The target is a dirigent protein from the fungal group leotiomyceta, and the sequence shown may be only one domain of it. Dirigent proteins are best known from plants, where they steer the stereochemistry of radical coupling reactions.

Target sequence: MLRSATIALAALSAIASAANITTLKPSSLTPFLHMDLKVEDSTFVTTTNGILTGQANNQGGTFSGNITGTVLKLGTEYETFPTAGMQAQSTYDNVFSLNTTDGTAMLLTVAANIHYTPNADGTIQLRGFGRMTFGASTPQYEYLTYGDYVTEFEAIYPSGKVSVDVFELGSSGHY

The site lies mostly on β-strands, with loops along its edges. It is largely greasy and aromatic: F44, F81, Y116, I124 and Y157 offer broad nonpolar surface, and A88 and P118 add smaller patches. Exposed backbone at G50, N119 and D121 offers places for hydrogen bonds. The binder is a nanobody, numbered here sequentially along its chain.

Starting binder: DVQLQASGGGSVQAGGSLRLSCVASQNVGVLSVMGWYRQVPGSQRERVALIFVRLKDYAGSVEGRFTISRDNAKNSIYLQMNNLKPEDSAVYYCRAREGGGYWGQGTQVTVSS

Modelled complex:
Amino acid sequence: MLRSATIALAALSAIASAANITTLKPSSLTPFLHMDLKVEDSTFVTTTNGILTGQANNQGGTFSGNITGTVLKLGTEYETFPTAGMQAQSTYDNVFSLNTTDGTAMLLTVAANIHYTPNADGTIQLRGFGRMTFGASTPQYEYLTYGDYVTEFEAIYPSGKVSVDVFELGSSGHY
Amino acid sequence: DVQLQASGGGSVQAGGSLRLSCVASQNVGVLSVMGWYRQVPGSQRERVALIFVRLKDYAGSVEGRFTISRDNAKNSIYLQMNNLKPEDSAVYYCRAREGGGYWGQGTQVTVSS
């Protein structure tokens, strides 16, 4: 009794003592696609509530990976800086128009936060994290609308370019 | 290249305040990365403050005591320096990315014990 109960209790204690903040393991991140974007400087407006919003026209680019094609020069990106407690952070919103190599149009909606870090040479490092959602125009690509996609992107201001990685989230289960 | 002119230096007792000004020769807008730098003879220049859009960044030695600000209508940035210490004594320069490699003469700040 004591030898068997001690072994079982120790095994349960070892599992419980993993000291996890969460009950789920960290989600898997499977590389899905990469985007290279051209960007232009934003035009800024301060609204009466003190929020500063930048707008710029999309300048296009390319994407490759599980799907491949071009990003069209359609639509406007929005970047909003809060008024109080400037956290070296902004929010970013956009809808990209995509054209796959097989000629299929798609939408890619982005909602992200951008973090800014000054470099020693006076340039600004941008690093963003966000969610992406596909809008499919054909049944061939409808499966993309049911996936869960996140992005990490980076740039050096003022290079005029942004490098974007997109990952598909998956479950890694419980501890 | 945009020309930048720093002014407002002077002598002050420790614990005092000074306000530096920097005027650009043309409009550089909120997207210009602008900063204040200082140099003590025999040392490298160090950045003490930077402004980009609403991002303000400070060297640890001046954080809480110095405040950078911008007035786009006057093509100017400012450095409010409070609770000055003898270690703050230096020549102060302003820079913008559009200013190229030119540092100019700067403005001398001298803080006495």
């Amino acid at each position: 009794m004591l030898r068997s109960a001690t072994i079982a209790l120790a095994a349960l204690s070892a599992i419980a003592s993993a000291a996890n903040i969460t009950t789920l393991k960290p989600s898997s991140l499977t590389p899905f696609l990469h985007m290279d974007l051209k960007v232009e400087d934003s035009t800024f407006v301060t609204t009466t509530n003190g929020i500063l919003t930048g707008q710029a026209n999309n300048q296009g680019g390319t994407f490759s990976g599980n799907i491949t094609g071009t990003v069209l020069k359609l639509g406007t990106e929005y970047e909003t800086f809060p008024t109080a407690g400037m956290q070296a952070q902004s929010t970013y919103d956009n809808v990209f128009s995509l054209n796959t190599t097989d000629g299929t149009a798609m939408l890619l909606t982005v909602a992200a936060n951008i973090h800014y870090t000054p470099n020693a040479d006076g340039t600004i490092q941008l690093r963003g994290f966000g969610r992406m959602t596909f809008g499919a125009s054909t049944p061939q690509y409808e499966y993309l609308t049911y996936g869960d996609y996140v992005t990490e992107f980076e740039a050096i201001y003022p290079s005029g370019k942004v490098s974007v990685d997109v990952f598909e989230l998956g479950s890694s289960g419980h501890y | 290249d945009v020309q930048l002119q720093a002014s407002g230096g002077g002598s002050v007792q420790a614990g005092g305040s000074l306000r530096l000004s920097c005027v650009a020769s043309q409009n550089v807008g909120v997207l210009s990365v602008m900063g204040w730098y200082r140099q003590v003879p025999g040392s490298q220049r160090e950045r003490v403050a930077l402004i980009f859009v609403r991002l303000k960044d400070y060297a640890g030695s001046v954080e809480g005591r110095f405040t950078i600000s911008r007035d786009n209508a006057k093509n100017s940035i400012y450095l409010q320096m409070n609770n000055l210490k003898p270690e703050d004594s230096a020549v102060y320069y302003c820079r913008a990315r559009e200013g190229g490699g030119y540092w100019g003469q700067g403005t001398q700040v001298t803080v006495s014990s």

No laboratory measurement stands behind this page: the structures, and every effect on binding, are a model's predictions.

In the starting design, CDR2 does most of the work. Binder F52 sits against target Y116, I124 and Y157, V53 against F81, and L55 against A88 and P118. R54 hydrogen-bonds through its side chain to the backbone of G50, and framework R47 does the same at N119. CDR1 adds V30, L31 and V33, while R97 in CDR3 rests on P158. Each mutant below is compared with the current lead, which at first is this starting design.

The first mutant carries three CDR2 changes, L50I, V53W and R54W. L50 touches target P118 and I124, V53 touches F81, and R54 holds the G50 backbone. Within the binder, the combined change is predicted to decrease affinity for the target by a large margin, so the lead stays. The model finds no dependable placement for this mutant, so there are no new contacts to read. The two tryptophans add much bulk, and one replaces a charged, hydrogen-bonding side chain, which may be the trouble, but the three changes can't be separated.

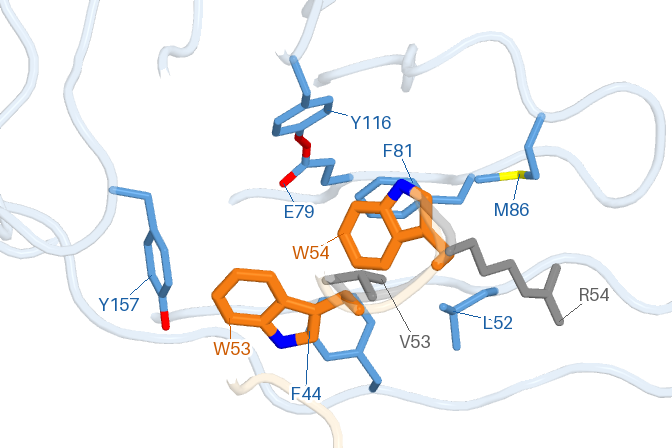
Close-up of R54W and V53W laid onto the earlier design's pose, near target F44, F81 and Y116 (old side chains gray, new ones orange, target residues blue). Each close-up shows one of several predicted models, with close polar atoms joined by dashes; the text follows the consensus of the predictions, so the two can differ.

The next mutant has a single change, L55I, in CDR2. L55 touches target A88 and P118. Against the current lead, L55I is predicted to leave the binder a poorer binder, and it is not kept. I55 touches A88 and Y116 instead of P118. Elsewhere, R47 loses its hydrogen bond to N119 and L50 lets go of I124. Losing that polar contact probably matters more than the swap between two similar aliphatic side chains.

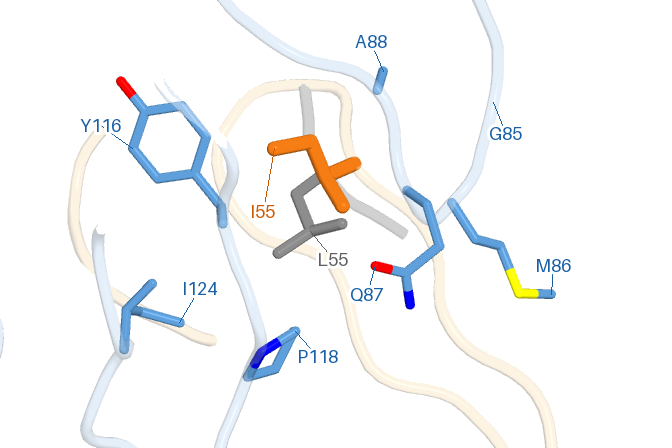
Close-up of L55I, near target A88, Y116 and P118.

D57W changes the far end of CDR2. D57 is a small acidic residue that touches only P118 on the target. In terms of binding, D57W is predicted to be an improvement over the current lead, and it becomes the new one. W57 spreads over A88, Y116, P118 and I124, and L55 now reaches F81, A88 and Y116. The likely reason is that a large aromatic side chain suits this nonpolar patch better than a charged one.

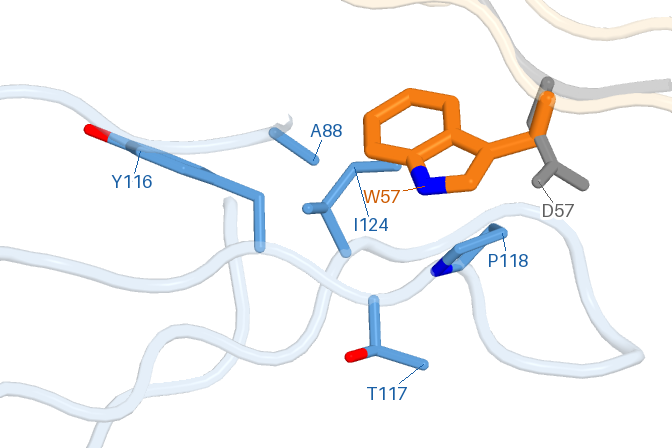
Close-up of D57W, near target A88, Y116, P118 and I124.

With W57 in place, L55I is tried again. L55 now touches target F81, A88 and Y116. Introducing L55I into this binder is predicted to keep its affinity about the same, and the lead is unchanged. I55 makes the same three contacts, and W57 also touches T117. Leucine and isoleucine are equal in size and greasiness, which fits the result; unlike before, no contact is lost elsewhere.

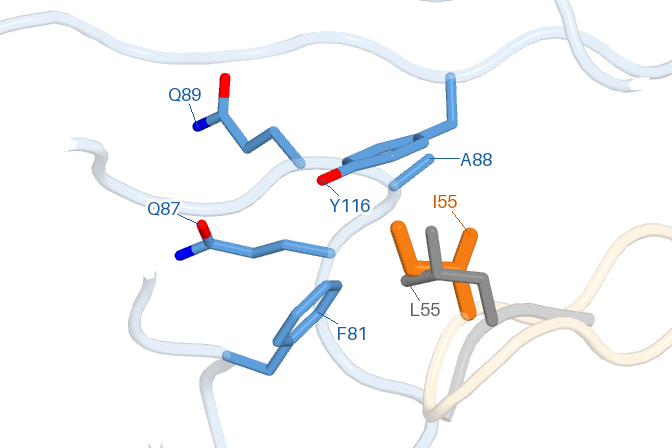
Close-up of L55I, near target F81, A88 and Y116.

F52W enlarges the aromatic residue in the middle of CDR2. F52 sits against target Y116, I124 and Y157. The predicted change in binding for F52W is a decrease, so F52 stays. W52 keeps all three contacts, but its neighbors shift: R47 leaves P118, L55 trades F81 for I124, and W57 leaves A88. The larger ring may crowd the residues around it.

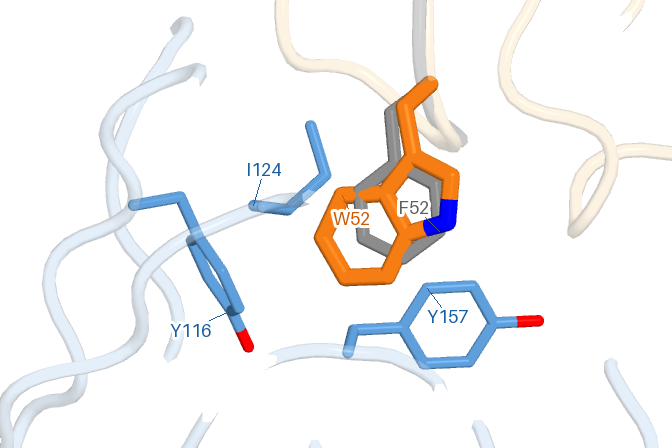
Close-up of F52W, near target Y116, I124 and Y157.

L55E puts a negative charge where L55 meets target F81, A88 and Y116. The predicted effect of L55E on target engagement is a large reduction relative to the current lead, and the change is dropped. The model can't settle on a position for this mutant, so E55 has no contacts to report. A charged side chain is costly to bury against such nonpolar surface, which is the likely problem.

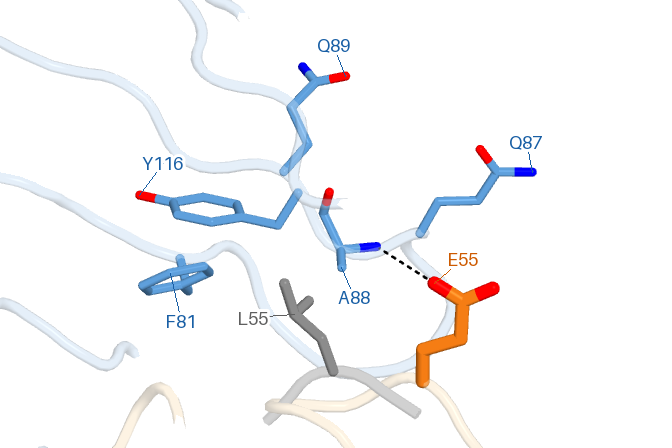
Close-up of L55E, near target F81, A88 and Y116.

V53M lengthens a CDR2 side chain that touches target F44 and F81. Within the binder, the V53M change is not predicted to alter affinity for the target noticeably, and V53 remains in the lead. M53 holds the same two phenylalanines, although V30 in CDR1 loses F44. One nonpolar side chain replaces another here, so a similar result is reasonable.

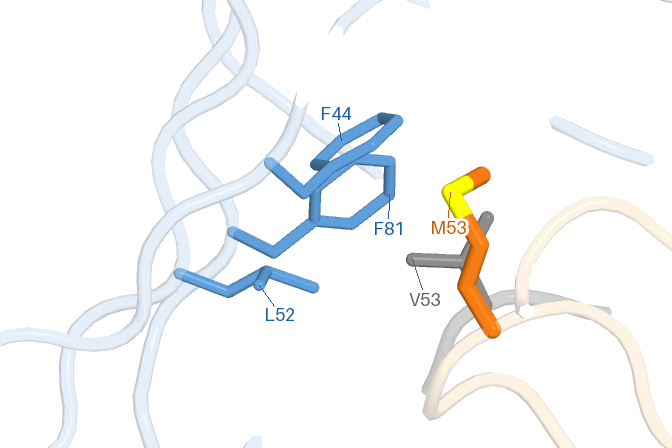
Close-up of V53M, near target F44, L52 and F81.

R54L tests the CDR2 arginine alone. The R54 side chain hydrogen-bonds to the target backbone at G50 and F81 and lies against L52 and T83. Against the current lead, R54L is predicted to leave the binder a poorer binder, so the arginine stays. L54 still touches L52 and T83, but leucine can't form the hydrogen bonds, and their loss is the likely reason.

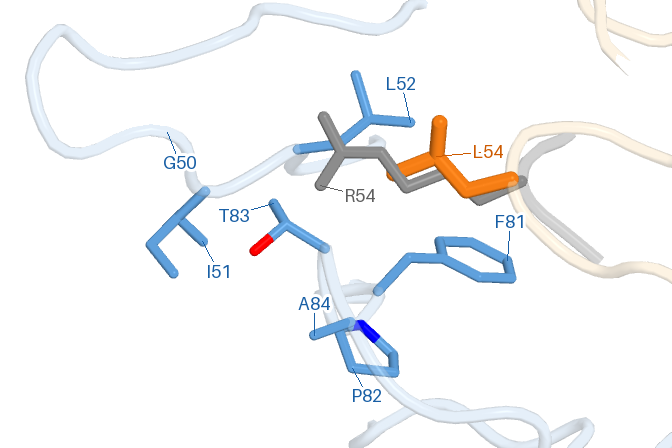
Close-up of R54L, near target G50, L52, F81 and T83.

F52H replaces the CDR2 phenylalanine with a smaller, more polar ring at the same spot, against target Y116, I124 and Y157. In terms of binding, F52H is predicted to be a step backward from the current lead, which keeps F52. H52 still touches I124 and Y157 but not Y116. Histidine's polarity probably suits this greasy surface less well.

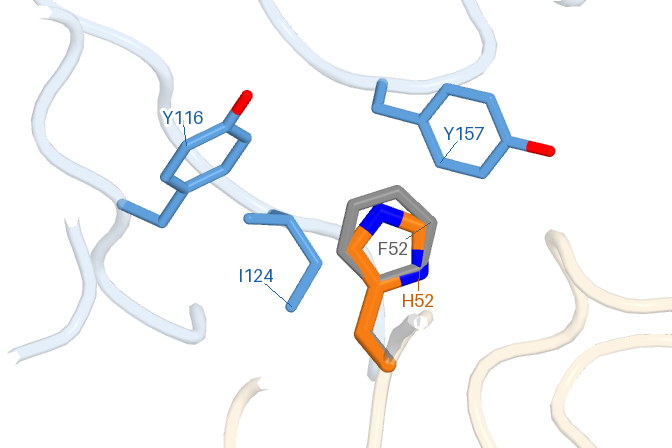
Close-up of F52H, near target Y116, I124 and Y157.

The next mutant combines F52V, R54L and L55Y. It alters the aromatic contact with target Y116, I124 and Y157, the hydrogen bonds to G50 and F81, and the L55 contacts with F81, A88 and Y116. Introducing the three together is predicted to lower affinity for the target greatly, and none is carried forward. No reliable pose emerges. The set gives up an aromatic ring and a hydrogen-bonding arginine at once, but it doesn't show how much each change costs.

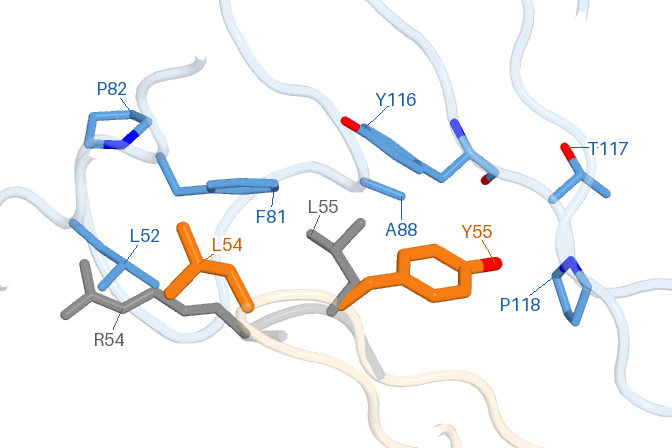
Close-up of R54L and L55Y laid onto the earlier design's pose, near target L52, F81, A88 and Y116.

L55Y is then made alone, at the position touching target F81, A88 and Y116. The predicted change in binding for L55Y is a large decrease, and L55 is kept. Again the model can't place the binder with any certainty. Tyrosine is bulkier than leucine and carries a polar hydroxyl, and either could make it a poor fit.

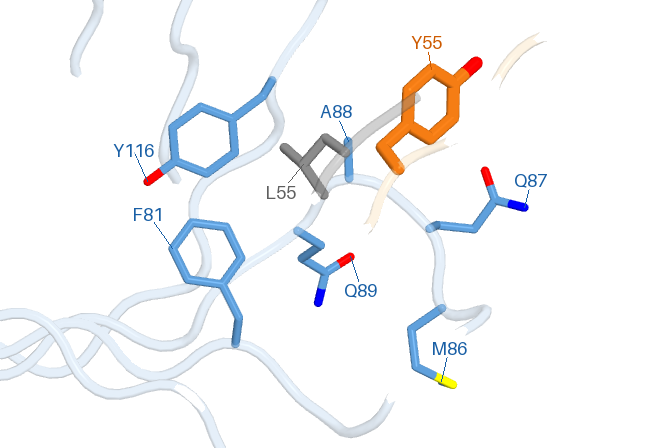
Close-up of L55Y, near target F81, A88 and Y116.

Another triple mutant joins S32N in CDR1, L55I in CDR2 and R97V in CDR3. S32 has no lasting contact with the target, L55 touches F81, A88 and Y116, and R97 touches P158. The predicted effect of the set on target engagement is a large improvement over the current lead, and all three changes are carried forward. N32 hydrogen-bonds to Y157, V97 settles on G122 and T123, and I55 repeats the leucine's contacts. The unchanged R95 and E98 also gain hydrogen bonds, to the D121 backbone and to Y157, while V30 and L31 lose their packing on F44 and D41. The new polar contacts may explain the gain. L55I alone made little difference in the previous lead, so S32N and R97V are the likelier sources, but they aren't separated.

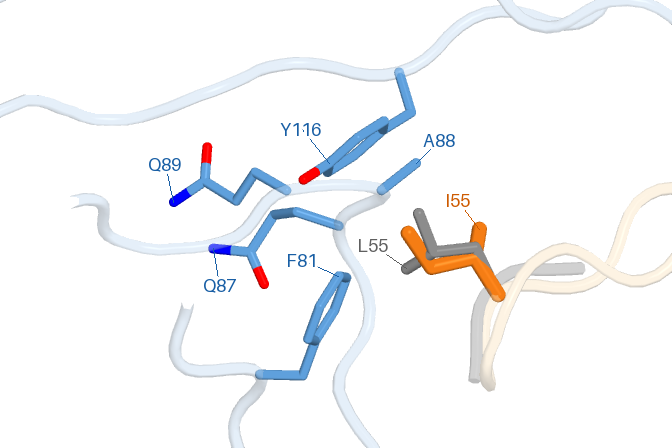
Close-up of L55I, near target F81, A88 and Y116.

V53F, R54T and V97I come next. In the new lead, V53 touches target F44 and F81, R54 hydrogen-bonds to the backbone of G50 and P82 and touches L52 and F81, and V97 touches G122 and T123. Within the binder, the combined change is predicted to decrease affinity for the target, so the lead holds. F53 adds L52 to its contacts and I97 keeps both of its own, but T54 keeps only L52. The lost arginine hydrogen bonds are the likeliest cause, though the changes aren't tested apart.

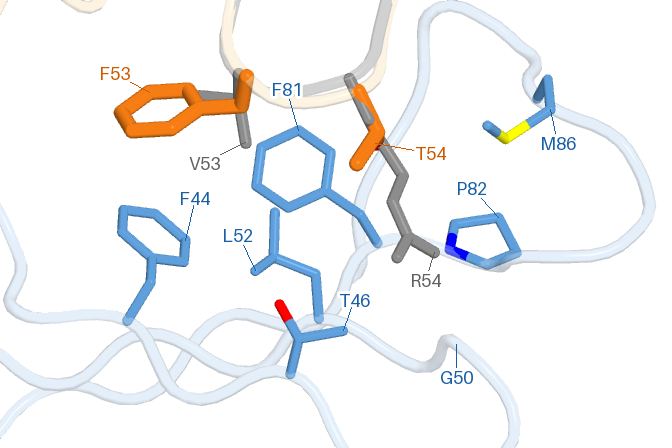
Close-up of R54T and V53F, near target F44, G50, L52 and F81.

V53A trims the side chain that touches target F44 and F81. Against the current lead, V53A is predicted to leave the binder a poorer binder, and valine stays. A53 still reaches both phenylalanines, and F52 gains F81, so the list of contacts doesn't explain the drop. The smaller side chain probably covers less nonpolar surface.

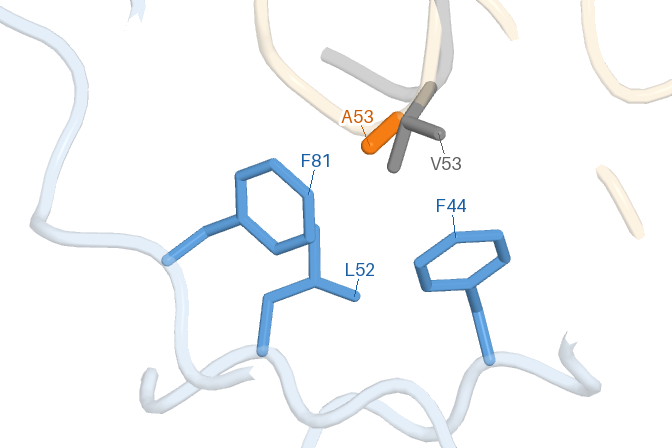
Close-up of V53A, near target F44, L52 and F81.

F52N, V53I and R54L alter three neighbors in CDR2: the aromatic contact with target Y116, I124 and Y157, the valine on F44 and F81, and the arginine bonded to G50 and P82. In terms of binding, the set is predicted to be a large step backward from the current lead, and it is discarded. The mutant has no trustworthy pose. Trading phenylalanine for polar asparagine and losing the arginine may both contribute, but their shares are unknown.

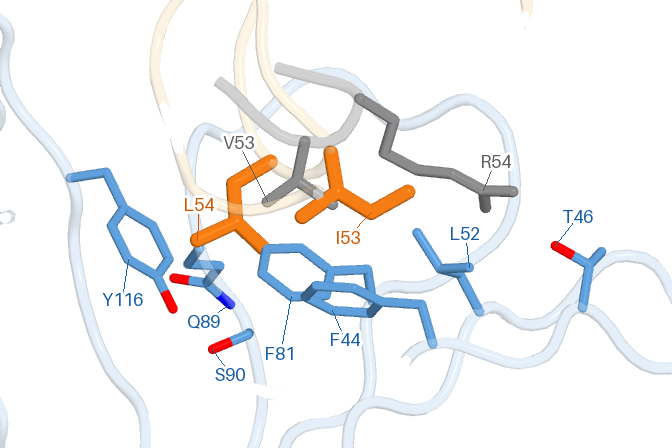
Close-up of R54L and V53I laid onto the earlier design's pose, near target F44, L52, F81 and Y116.

N32M, R95L and E98D change the polar residues of CDR1 and CDR3. N32 and E98 hydrogen-bond to target Y157, with E98 also touching P158, and R95 bonds to the D121 backbone. Introducing the three into the binder is predicted to lower its affinity for the target, so the lead stands. M32 and D98 make no lasting contact, and L95 only grazes D121 and G122. V30 and L31 regain F44 and D41, apparently without making up for the lost hydrogen bonds. The three effects can't be told apart.

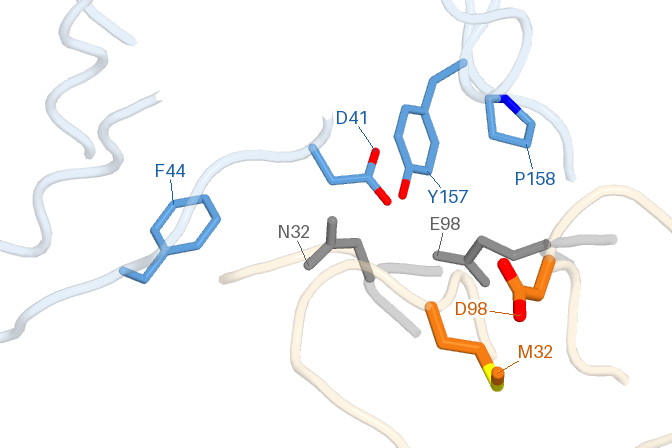
Close-up of E98D and N32M, near target D41, F44, Y157 and P158.

W57Y swaps one aromatic residue for another in CDR2. W57 covers target A88, Y116, T117, P118 and I124. The predicted change in binding for W57Y is a large decrease, and W57 is retained. Y57 gains a side-chain hydrogen bond to the Y116 backbone but packs only on P118. Its smaller ring probably leaves much of the nonpolar patch uncovered.

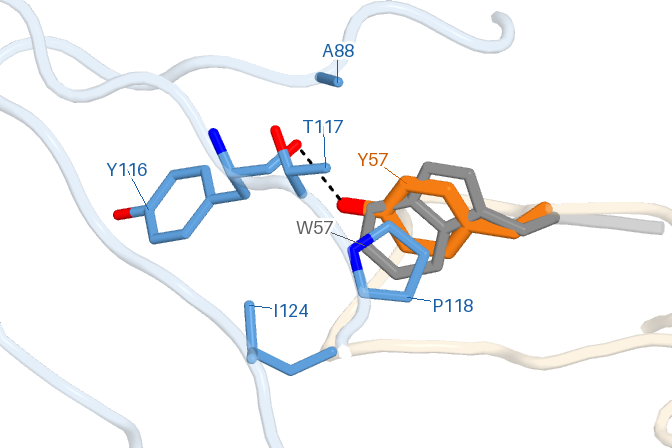
Close-up of W57Y, near target A88, Y116, P118 and I124.

The best design overall is therefore the starting nanobody with S32N, L55I, D57W and R97V. It is predicted to be far better than the start, with a confidently modelled interface.

Final binder: DVQLQASGGGSVQAGGSLRLSCVASQNVGVLNVMGWYRQVPGSQRERVALIFVRIKWYAGSVEGRFTISRDNAKNSIYLQMNNLKPEDSAVYYCRAVEGGGYWGQGTQVTVSS

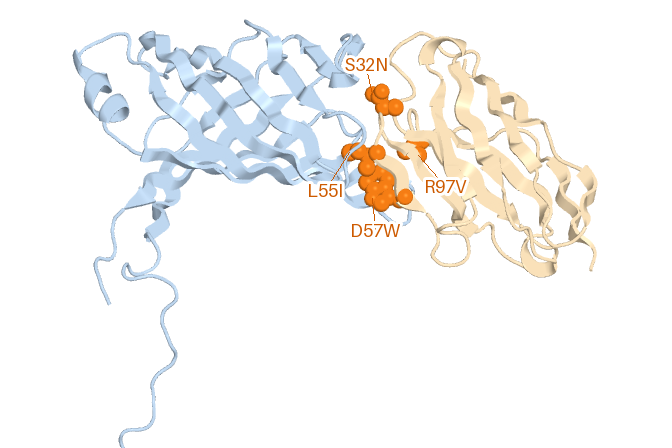
The whole final complex, with the target in pale blue, the binder in pale orange, and the side chains that differ from the start as orange spheres.

What the predictions favor is a greasy CDR2 with a few well-placed polar contacts around it. Position 57 wants tryptophan, spread across A88, Y116, T117, P118 and I124; aspartate and tyrosine both do worse. Position 52 wants phenylalanine against Y116, I124 and Y157, since both tryptophan and histidine are predicted to weaken binding. Position 55 wants a leucine or isoleucine on F81, A88 and Y116 once W57 is present, and glutamate and tyrosine are best avoided. Position 53 accepts valine or methionine on F44 and F81, while alanine appears too small.

Position 54 wants arginine, for its hydrogen bonds to the target backbone around G50 and P82. Leucine alone is worse there, and every combination that removes the arginine also does worse. At the edge of the site, N32 and E98 on Y157, R95 on the D121 backbone and V97 on G122 and T123 look favorable as a group, but their separate worth is untested. R47 on the N119 backbone and V33 on I124 and Y157 complete the interface and were never varied. Above all, the predictions advise against putting charge into the greasy patch or giving up the arginine's hydrogen bonds.